Q: What is the target, and where does the binder sit?

A: It is a cupin domain-containing protein, possibly just one domain of it. An antibody Fv is modelled against a patch of strands and loops with many charged side chains. All structures and binding outcomes here are computed, not measured.

Q: Here are the sequences, numbered sequentially along each chain rather than by an antibody scheme.

Target: MQIISGRSGAPSITATGTFTGQVFQDPVLGGRDDVKINTVIFTPCSRTYWHHHENGQLLQVFRGKGFVCGADGVPRVIAEGDTVWIEPGERHWHGGTAETLLGHTAITLGGTEWLEEVSEEEHAEAARVNGLAGDTAVSSPASSPAGA

Starting design: VH: QVQLQQSDAELVKPGASVKISCKASGYTSRTSVFHWVKQKPEQGLEWIGYIDLRSGRTKYNEKFKGKATLTADKSSSTAYMQLNSLTSEDSAVYFCKMYLGLYWGQGTTLTVSS VL: DIVMTQSQKFMSTSLGNRVSVTCKASQNVQDNLAWFQQKPGQSPKTLIYSNSLRFSGVPDRFTGSGSGTDFTLTINNVQSEDLAEYFCQQSFIPPNTFGGGTKLEIK

Co-folded model of the target and the binder:
């Protein structure tokens, strides 16, 4: 059993290489073959590249709001209190919205393979399909008629 | 176990095109990314690119843009690589690899000869 | 592009010895490093991935170590079937470049 102090005092790491925009990490658990745990903070617009994990990944959102997009290619909003389970081998990405940061714990199981960058256009599309960047949820022009 | 079965060896003339296939079978999680690798005789390995079977998204090594075209058929779990405008420099063994790049196909030998 | 350098092109050893194959990345690739074995006339086989994870069926005399830019594949108790070429590959940032290879000879 390991107990890892949340008050280490070590500086946060600026994520590089496979992240777009400014992303910060605090390693929580490492040096194991089976599991890694990081605390991750995405600034607005920042995000991971597409990637996948051998045995899956758990995200637990503790602050803010962001997007996650999995194998179906449909980006979804995630917010404080949400838990995301990403399946073994499922390509995905996650990050902050254009207006908000995203803070989550990442519990990563097994190896990781990094793929392509998520473009600005893809990130803007995530906002539009979720009604965030001036893209409206379709309000009925005259509310749903009483079709009943 | 994932198994990757590649198409048979090819002997072709300069200037032709060839299409190499890689079919995945066995246990398959949600992973759908196929990588392609070139090996010339007595030389190192070169990464060509990958294709995501589900979305059709690709990433190419810039060195192979215009030479290689990656496609896929998700219904048959098969990735394809087409090599165009063949020269003797394209004579090599070509491998596919899948599932975090851990599984390798048996290789397809391409010989470009007049 | 991230350049992967295996400075020893050839290595020679005796049965039962310990040998270390090195791989250096031109920039930090974290633990996104794999090792492959290729015997003459065969396709590569994965030995190690994520720097230190042993692939299924690989004998435990193969170990991966290092981090960031400097990586080592160690073969303990070298056996005759270890006559092969060994390659590293980074998978951190495309293109997913390979090292030039190290041929292990057993005398």
């Amino acid at each position: 059993m390991q107990i890892i102090s949340g008050r280490s005092g070590a500086p946060s790491i600026t994520a590089t290489g496979t992240f777009t925009g400014q992303v910060f990490q605090d390693p929580v658990l490492g040096g194991r073959d089976d599991v890694k745990i990081n605390t991750v903070i995405f600034t607005p617009c920042s995000r991971t590249y597409w990637h996948h994990h051998e045995n899956g990944q758990l995200l637990q959102v503790f602050r803010g709001k962001g997007f996650v997009c999995g194998a179906d290619g449909v980006p979804r909003v995630i917010a404080e209190g949400d838990t995301v389970w990403i399946e073994p081998g499922e390509r995905h990405w996650h990050g902050g919205t254009a207006e908000t940061l995203l803070g989550h714990t990442a519990i990563t199981l097994g190896g990781t393979e990094w793929l392509e960058e998520v473009s600005e256009e893809e990130h803007a599309e995530a906002a539009r399909v979720n009604g965030l960047a001036g893209d409206t949820a379709v309000s009925s022009p005259a509310s749903s008629p009483a079709g009943a | 176990q994932v198994q990757l079965q590649q198409s048979d060896a090819e002997l072709v003339k300069p200037g032709a095109s060839v299409k190499i296939s890689c079919k995945a079978s066995g246990y398959t999680s949600r992973t759908s990314v196929f990588h392609w690798v070139k090996q010339k005789p007595e030389q190192g390995l070169e990464w060509i690119g990958y294709i995501d079977l589900r979305s059709g998204r690709t990433k190419y090594n810039e060195k192979f843009k215009g030479k290689a075209t990656l496609t896929a058929d998700k219904s048959s779990s098969t990735a394809y690589m087409q090599l165009n405008s063949l020269t003797s420099e394209d004579s090599a063994v070509y491998f596919c690899k899948m599932y975090l790049g851990l599984y390798w196909g048996q290789g397809t030998t391409l010989t470009v000869s007049s | 592009d991230i350049v992967m350098t295996q400075s020893q092109k050839f290595m020679s050893t005796s049965l039962g010895n310990r040998v270390s194959v090195t791989c250096k990345a031109s920039q930090n690739v974290q633990d996104n490093l794999a090792w492959f074995q290729q015997k003459p006339g065969q396709s590569p086989k994965t030995l190690i991935y994520s720097n230190s994870l042993r692939f299924s069926g690989v004998p435990d005399r193969f170990t991966g170590s290092g981090s960031g830019t400097d990586f080592t594949l160690t073969i303990n108790n070298v056996q005759s079937e270890d006559l092969a070429e060994y390659f590293c590959q980074q998978s951190f940032i495309p293109p997913n470049t390979f090292g030039g290879g190290t041929k292990l000879e057993i005398k």

What's the likely effect of heavy-chain Y50M with light-chain Y49S?

A: Likely a large loss in binding. Heavy-chain Tyr50 rests on target Leu115 and hydrogen-bonds to Glu116, while light-chain Tyr49 hydrogen-bonds to target Glu54. Without both rings, no reliable pose emerges, and either change could be responsible.

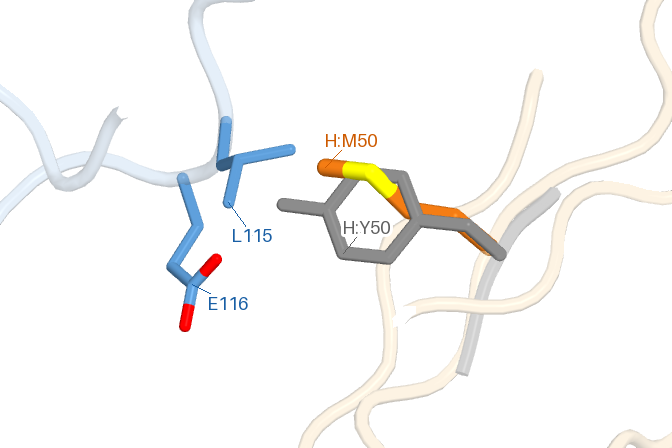
Heavy-chain Y50M near target Leu115 and Glu116, with the old side chain gray, the new one orange and target residues blue. In every panel, a dashed line is a polar contact in that particular model; the text goes by what most predictions agree on, which may be fewer bonds.

Q: Would heavy-chain R54Y with light-chain D31E make binding worse or better?

A: Neither, as predicted. Light-chain Glu31 keeps the salt bridge to target Lys36, so either acid seems to serve. Heavy-chain position 54 gives up its contact with target Ala71, while light-chain Gln30 gains a hydrogen bond to the target's Thr16 backbone.

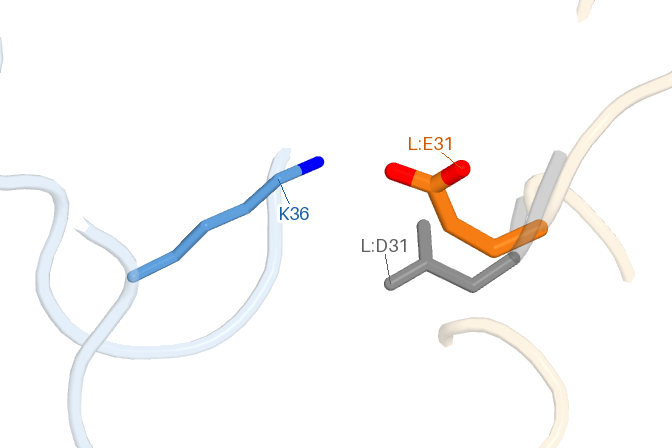
Light-chain D31E near target Lys36.

Q: What would you anticipate from light-chain Y49N with I93H?

A: A predicted decline. Light-chain Asn49 loses the tyrosine's hold on target Glu54, probably being too short. Light-chain His93 leaves target Gly17 and only grazes target Tyr49. Their separate costs are unknown.

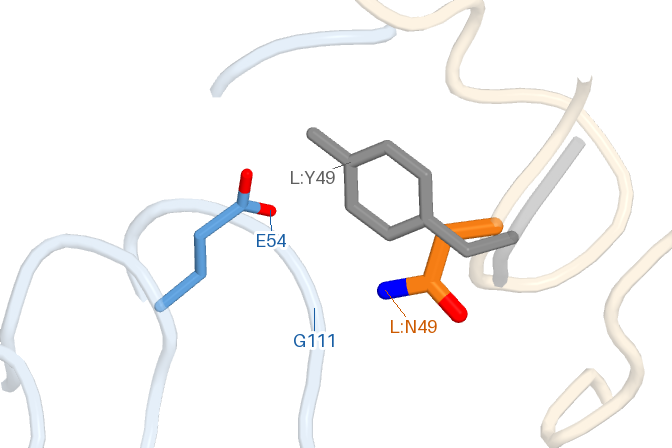
Light-chain Y49N near target Glu54 and Gly111.

Q: How does heavy-chain G101R compare with the incumbent, the best design so far?

A: It falls far short in predicted binding. The glycine just brushes target Glu113, and arginine leaves the complex without a dependable pose. Despite the nearby acid, there may be no room for so long a side chain.

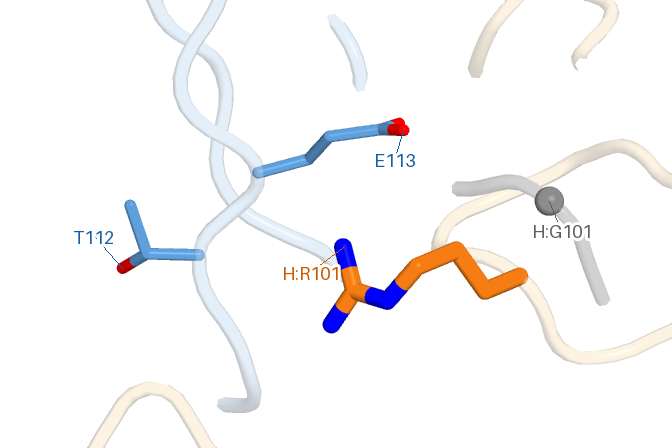
Heavy-chain G101R near target Thr112 and Glu113.

Q: What is your opinion of heavy-chain D52K with light-chain S52R?

A: It is expected to bind far more poorly. Heavy-chain Asp52 forms a salt bridge with target Arg91, and light-chain Ser52 hydrogen-bonds to target Asp33. The variant has no trustworthy pose. Lysine facing Arg91 could be repulsive, but this step doesn't isolate it.

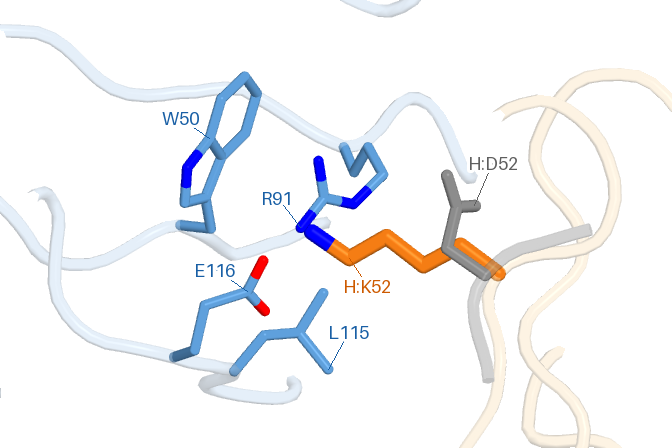
Heavy-chain D52K laid onto the earlier design's pose, near target Trp50, Arg91, Leu115 and Glu116.

Q: Does light-chain L53K with P94L alter how sticky the binder is?

A: It is predicted to become stickier, making this the new incumbent. Light-chain Lys53 keeps the contact with target Asp33 and adds a hydrogen bond to its backbone. Light-chain Leu94 lies against target Leu115 and Glu116, where proline hardly reached. Heavy-chain contacts also grow, though its Tyr50 loses a bond to the Glu116 backbone. Either change, or both, may help.

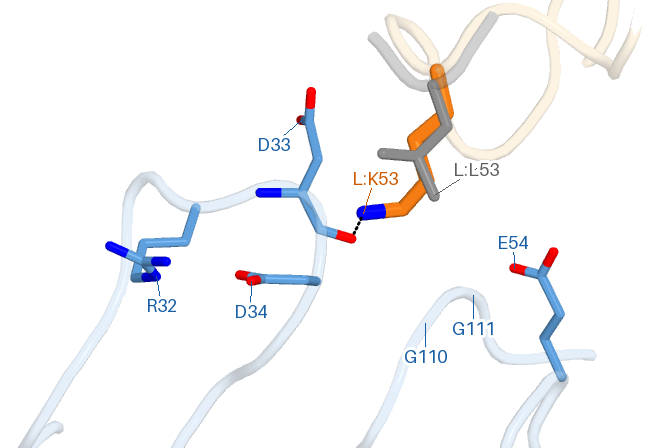
Light-chain L53K near target Asp33, Asp34 and Glu54.

Q: What's the likely effect of heavy-chain R57L?

A: Likely a loss in binding. Leucine still touches target Arg91 but cannot form the salt bridges to target Glu116 and Glu122. Those apparently outweigh the drawback of two arginines sitting close together.

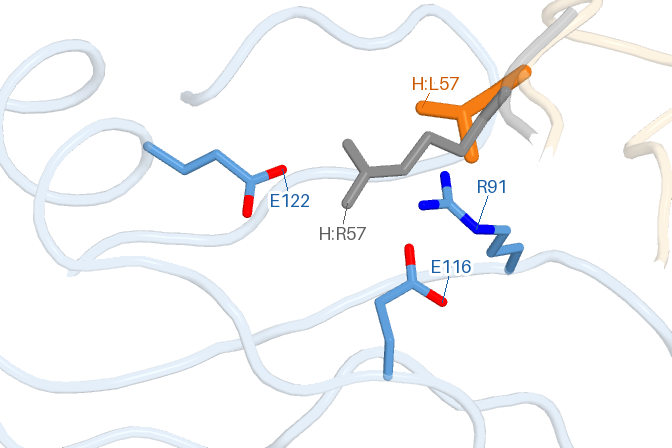
Heavy-chain R57L near target Arg91, Glu116 and Glu122.

Q: Would light-chain I93L with L94P be worse or better?

A: Worse, by prediction. Light-chain Leu93 gains contact with target Gly17 and Tyr49, but restoring proline gives up the snug fit against target Leu115 and Glu116. That loss is the plausible cause, though the changes come together.

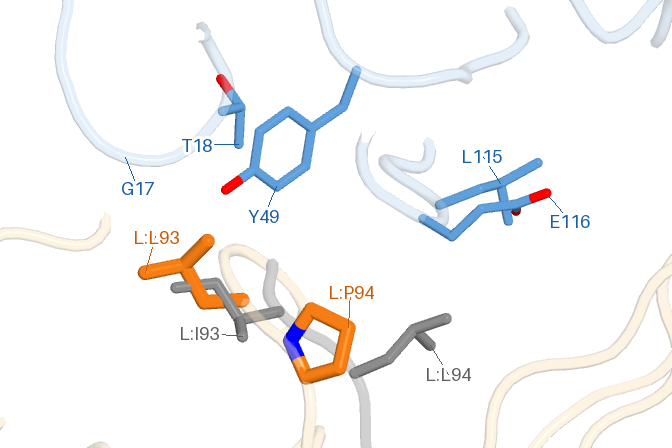
Light-chain I93L and L94P near target Gly17, Tyr49, Leu115 and Glu116.

Q: What would you anticipate from heavy-chain D52E?

A: Essentially no change in predicted binding, so the incumbent stays. Glutamate remains against target Arg91 but loses the salt bridge. Perhaps a negative charge nearby is enough.

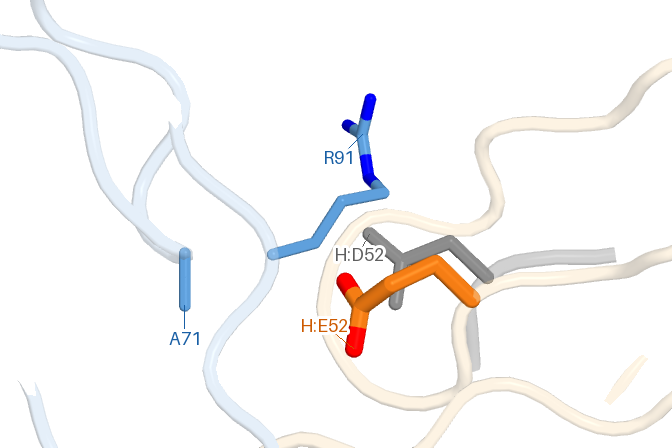
Heavy-chain D52E near target Ala71 and Arg91.

Q: How does heavy-chain R30I with Y50N measure up?

A: It falls short in the predictions. Heavy-chain Arg30 touches target Pro88 and shares a backbone hydrogen bond with Gly89, whereas isoleucine only skims that loop. Heavy-chain Asn50 loses the tyrosine's contacts with target Arg91 and Glu116 and scarcely reaches Leu115. Both losses may matter.

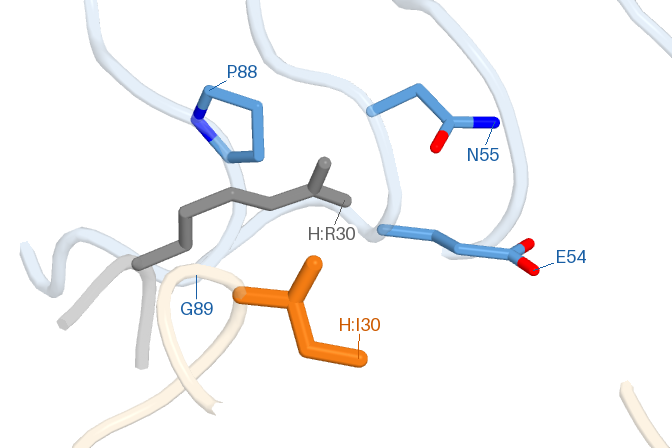
Heavy-chain R30I near target Pro88 and Gly89.

Q: What is your view of heavy-chain Y50D with S55N?

A: Predicted binding is far poorer. Heavy-chain Asp50 loses nearly all the ring's contacts and may put negative charge near target Glu116. Heavy-chain Asn55 drops the serine's hydrogen bond to target Arg91. Each replacement of heavy-chain Tyr50 so far fares badly, though always alongside another change.

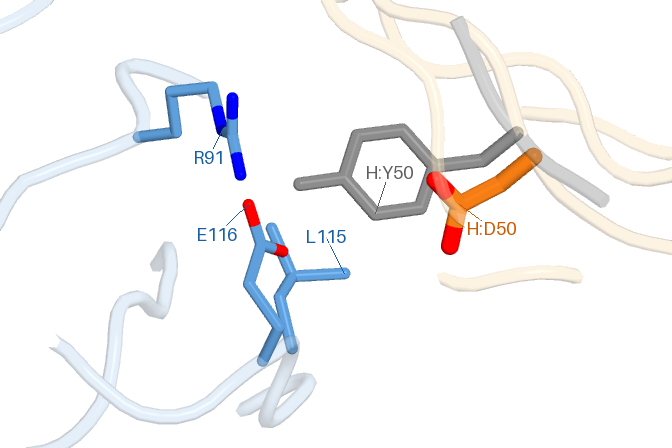
Heavy-chain Y50D near target Arg91, Leu115 and Glu116.

Q: Does light-chain S50T alter stickiness?

A: It is modelled as about equally sticky and isn't kept. Both side chains merely graze target Gly111. Light-chain Lys53 trades its target Asp33 contacts for salt bridges to Asp34 and Glu54, while heavy-chain Leu100 slips off target Glu113. These shifts may cancel.

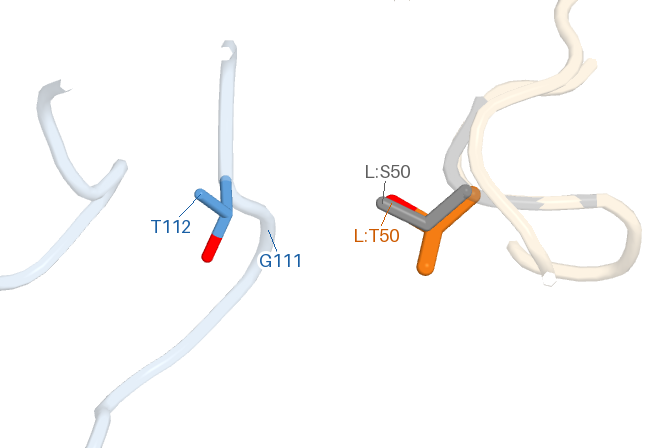
Light-chain S50T near target Gly111 and Thr112.

Q: What's the likely effect of heavy-chain V33R with light-chain N96I?

A: Likely a large loss in binding, with no convincing pose. Heavy-chain Val33 nestles among target His52, Arg91 and Leu115, where arginine might be too bulky and meet a like charge. Light-chain Asn96 has no lasting contact to lose, but isoleucine there could also do harm.

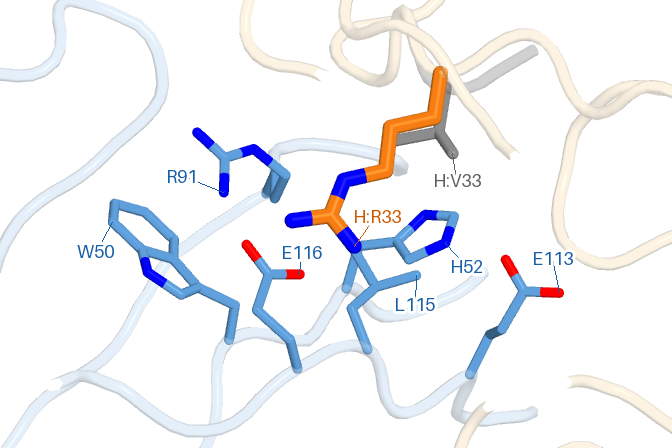
Heavy-chain V33R laid onto the earlier design's pose, near target His52, Arg91 and Leu115.

Q: Would light-chain N96R be worse or better?

A: Neither, in the predictions, so it isn't carried forward. Unlike asparagine, arginine forms a salt bridge with target Glu113 and a hydrogen bond to the Trp114 backbone. These added contacts don't explain the flat result.

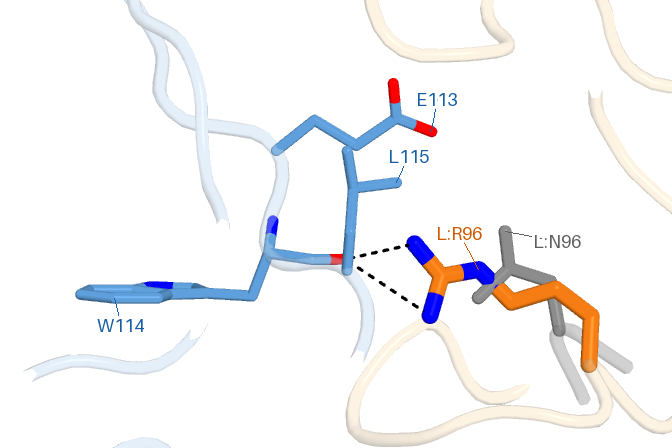
Light-chain N96R near target Glu113 and Trp114.

Q: What would you anticipate from heavy-chain R30F with light-chain I93L?

A: A predicted improvement, and both join the incumbent. Heavy-chain Phe30 exchanges the contacts with target Pro88 and Gly89 for Ala71, Glu87 and Glu90, its flat ring perhaps covering their carbon atoms well. Light-chain Leu93 settles against target Tyr49, where isoleucine only brushed Gly17. The credit can't be divided.

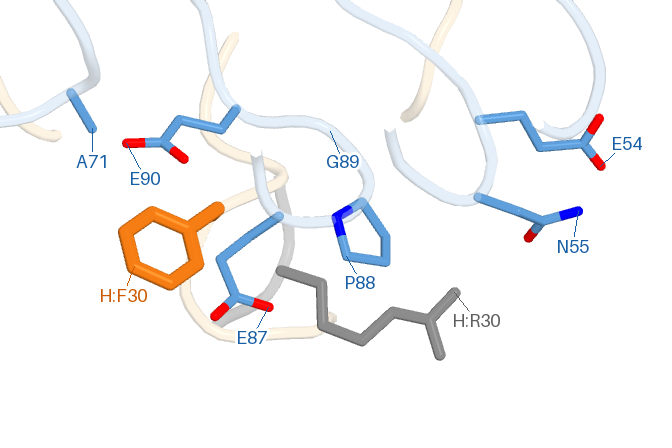
Heavy-chain R30F near target Ala71, Glu87 and Glu90.

Q: How does light-chain N96H compare with that design?

A: It exceeds it in predicted binding and becomes the incumbent. Asparagine barely reaches target Glu113, while histidine lies against it and hydrogen-bonds to the Trp114 backbone. Light-chain Ser91 also gains a backbone hydrogen bond with Trp114, and light-chain Lys53 a salt bridge to target Glu54. Arginine reached Glu113 and Trp114 without benefit in the earlier design, so the compact ring may fit better.

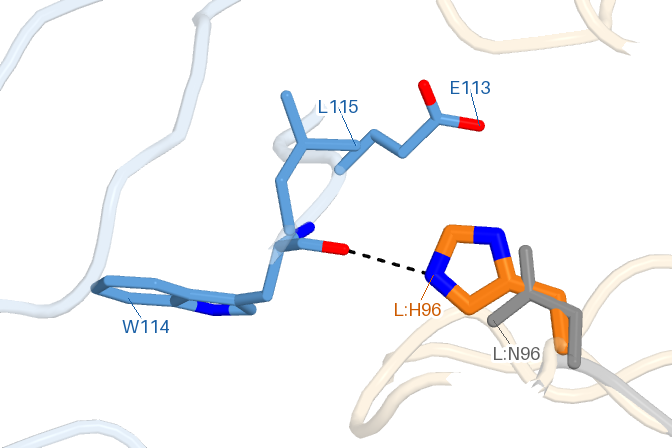
Light-chain N96H near target Glu113 and Trp114.

Q: What is your opinion of heavy-chain F30Y?

A: Predicted binding is comparable, and phenylalanine stays. Tyrosine keeps the contacts with target Glu87 and Glu90 but loses Ala71, and its hydroxyl finds no hydrogen bond to the target.

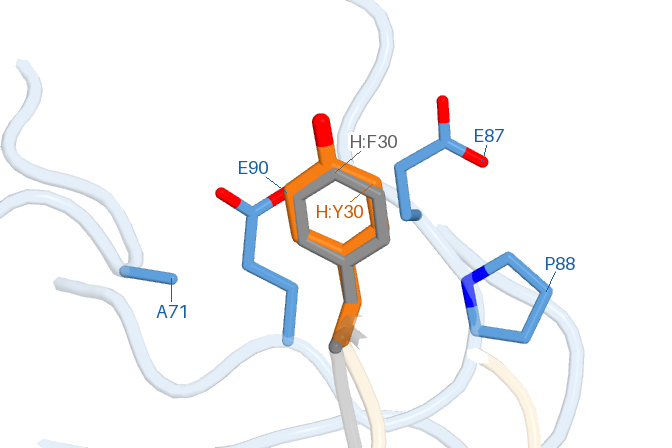
Heavy-chain F30Y near target Ala71, Glu87 and Glu90.

Q: Which design is best overall?

A: The one carrying heavy-chain R30F and light-chain L53K, I93L, P94L and N96H. It is predicted to bind far better than the start, with a confidently modelled interface.

Final design: VH: QVQLQQSDAELVKPGASVKISCKASGYTSFTSVFHWVKQKPEQGLEWIGYIDLRSGRTKYNEKFKGKATLTADKSSSTAYMQLNSLTSEDSAVYFCKMYLGLYWGQGTTLTVSS VL: DIVMTQSQKFMSTSLGNRVSVTCKASQNVQDNLAWFQQKPGQSPKTLIYSNSKRFSGVPDRFTGSGSGTDFTLTINNVQSEDLAEYFCQQSFLLPHTFGGGTKLEIK

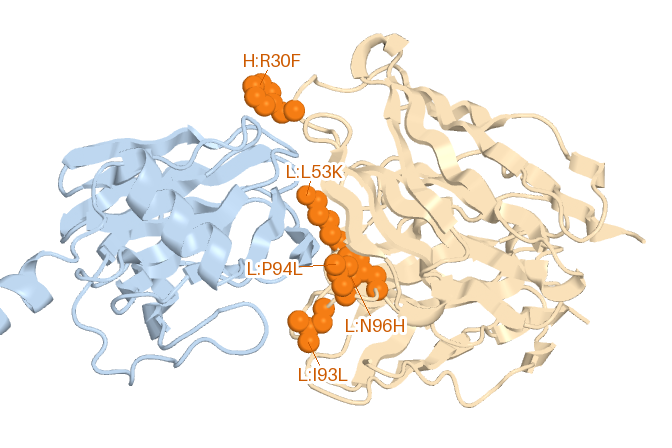
The whole final complex, with the target pale blue, the binder pale orange and side chains that differ from the start as orange spheres.

Q: What does this target want from a binder?

A: The predictions favor close coverage of the target strand from Glu113 to Glu116, using heavy-chain His35, Tyr50 and Leu100 and light-chain Leu94 and His96. They favor tyrosine at light-chain 49 for target Glu54, an aromatic ring at heavy-chain 30, and leucine at light-chain 93 against target Tyr49, though some of this rests on paired changes.

They also favor complementary charges: heavy-chain Arg57 for target Glu116 and Glu122, light-chain Lys53 near target Asp33 and Glu54, and acids at heavy-chain 52 and light-chain 31 facing target Arg91 and Lys36.

They argue against arginine at heavy-chain 101 and removing the charge at heavy-chain 57. More tentatively, they discourage replacing heavy-chain Tyr50 or light-chain Tyr49, and placing long basic side chains at heavy-chain 33 or 52. An extra salt bridge alone does not guarantee a predicted gain.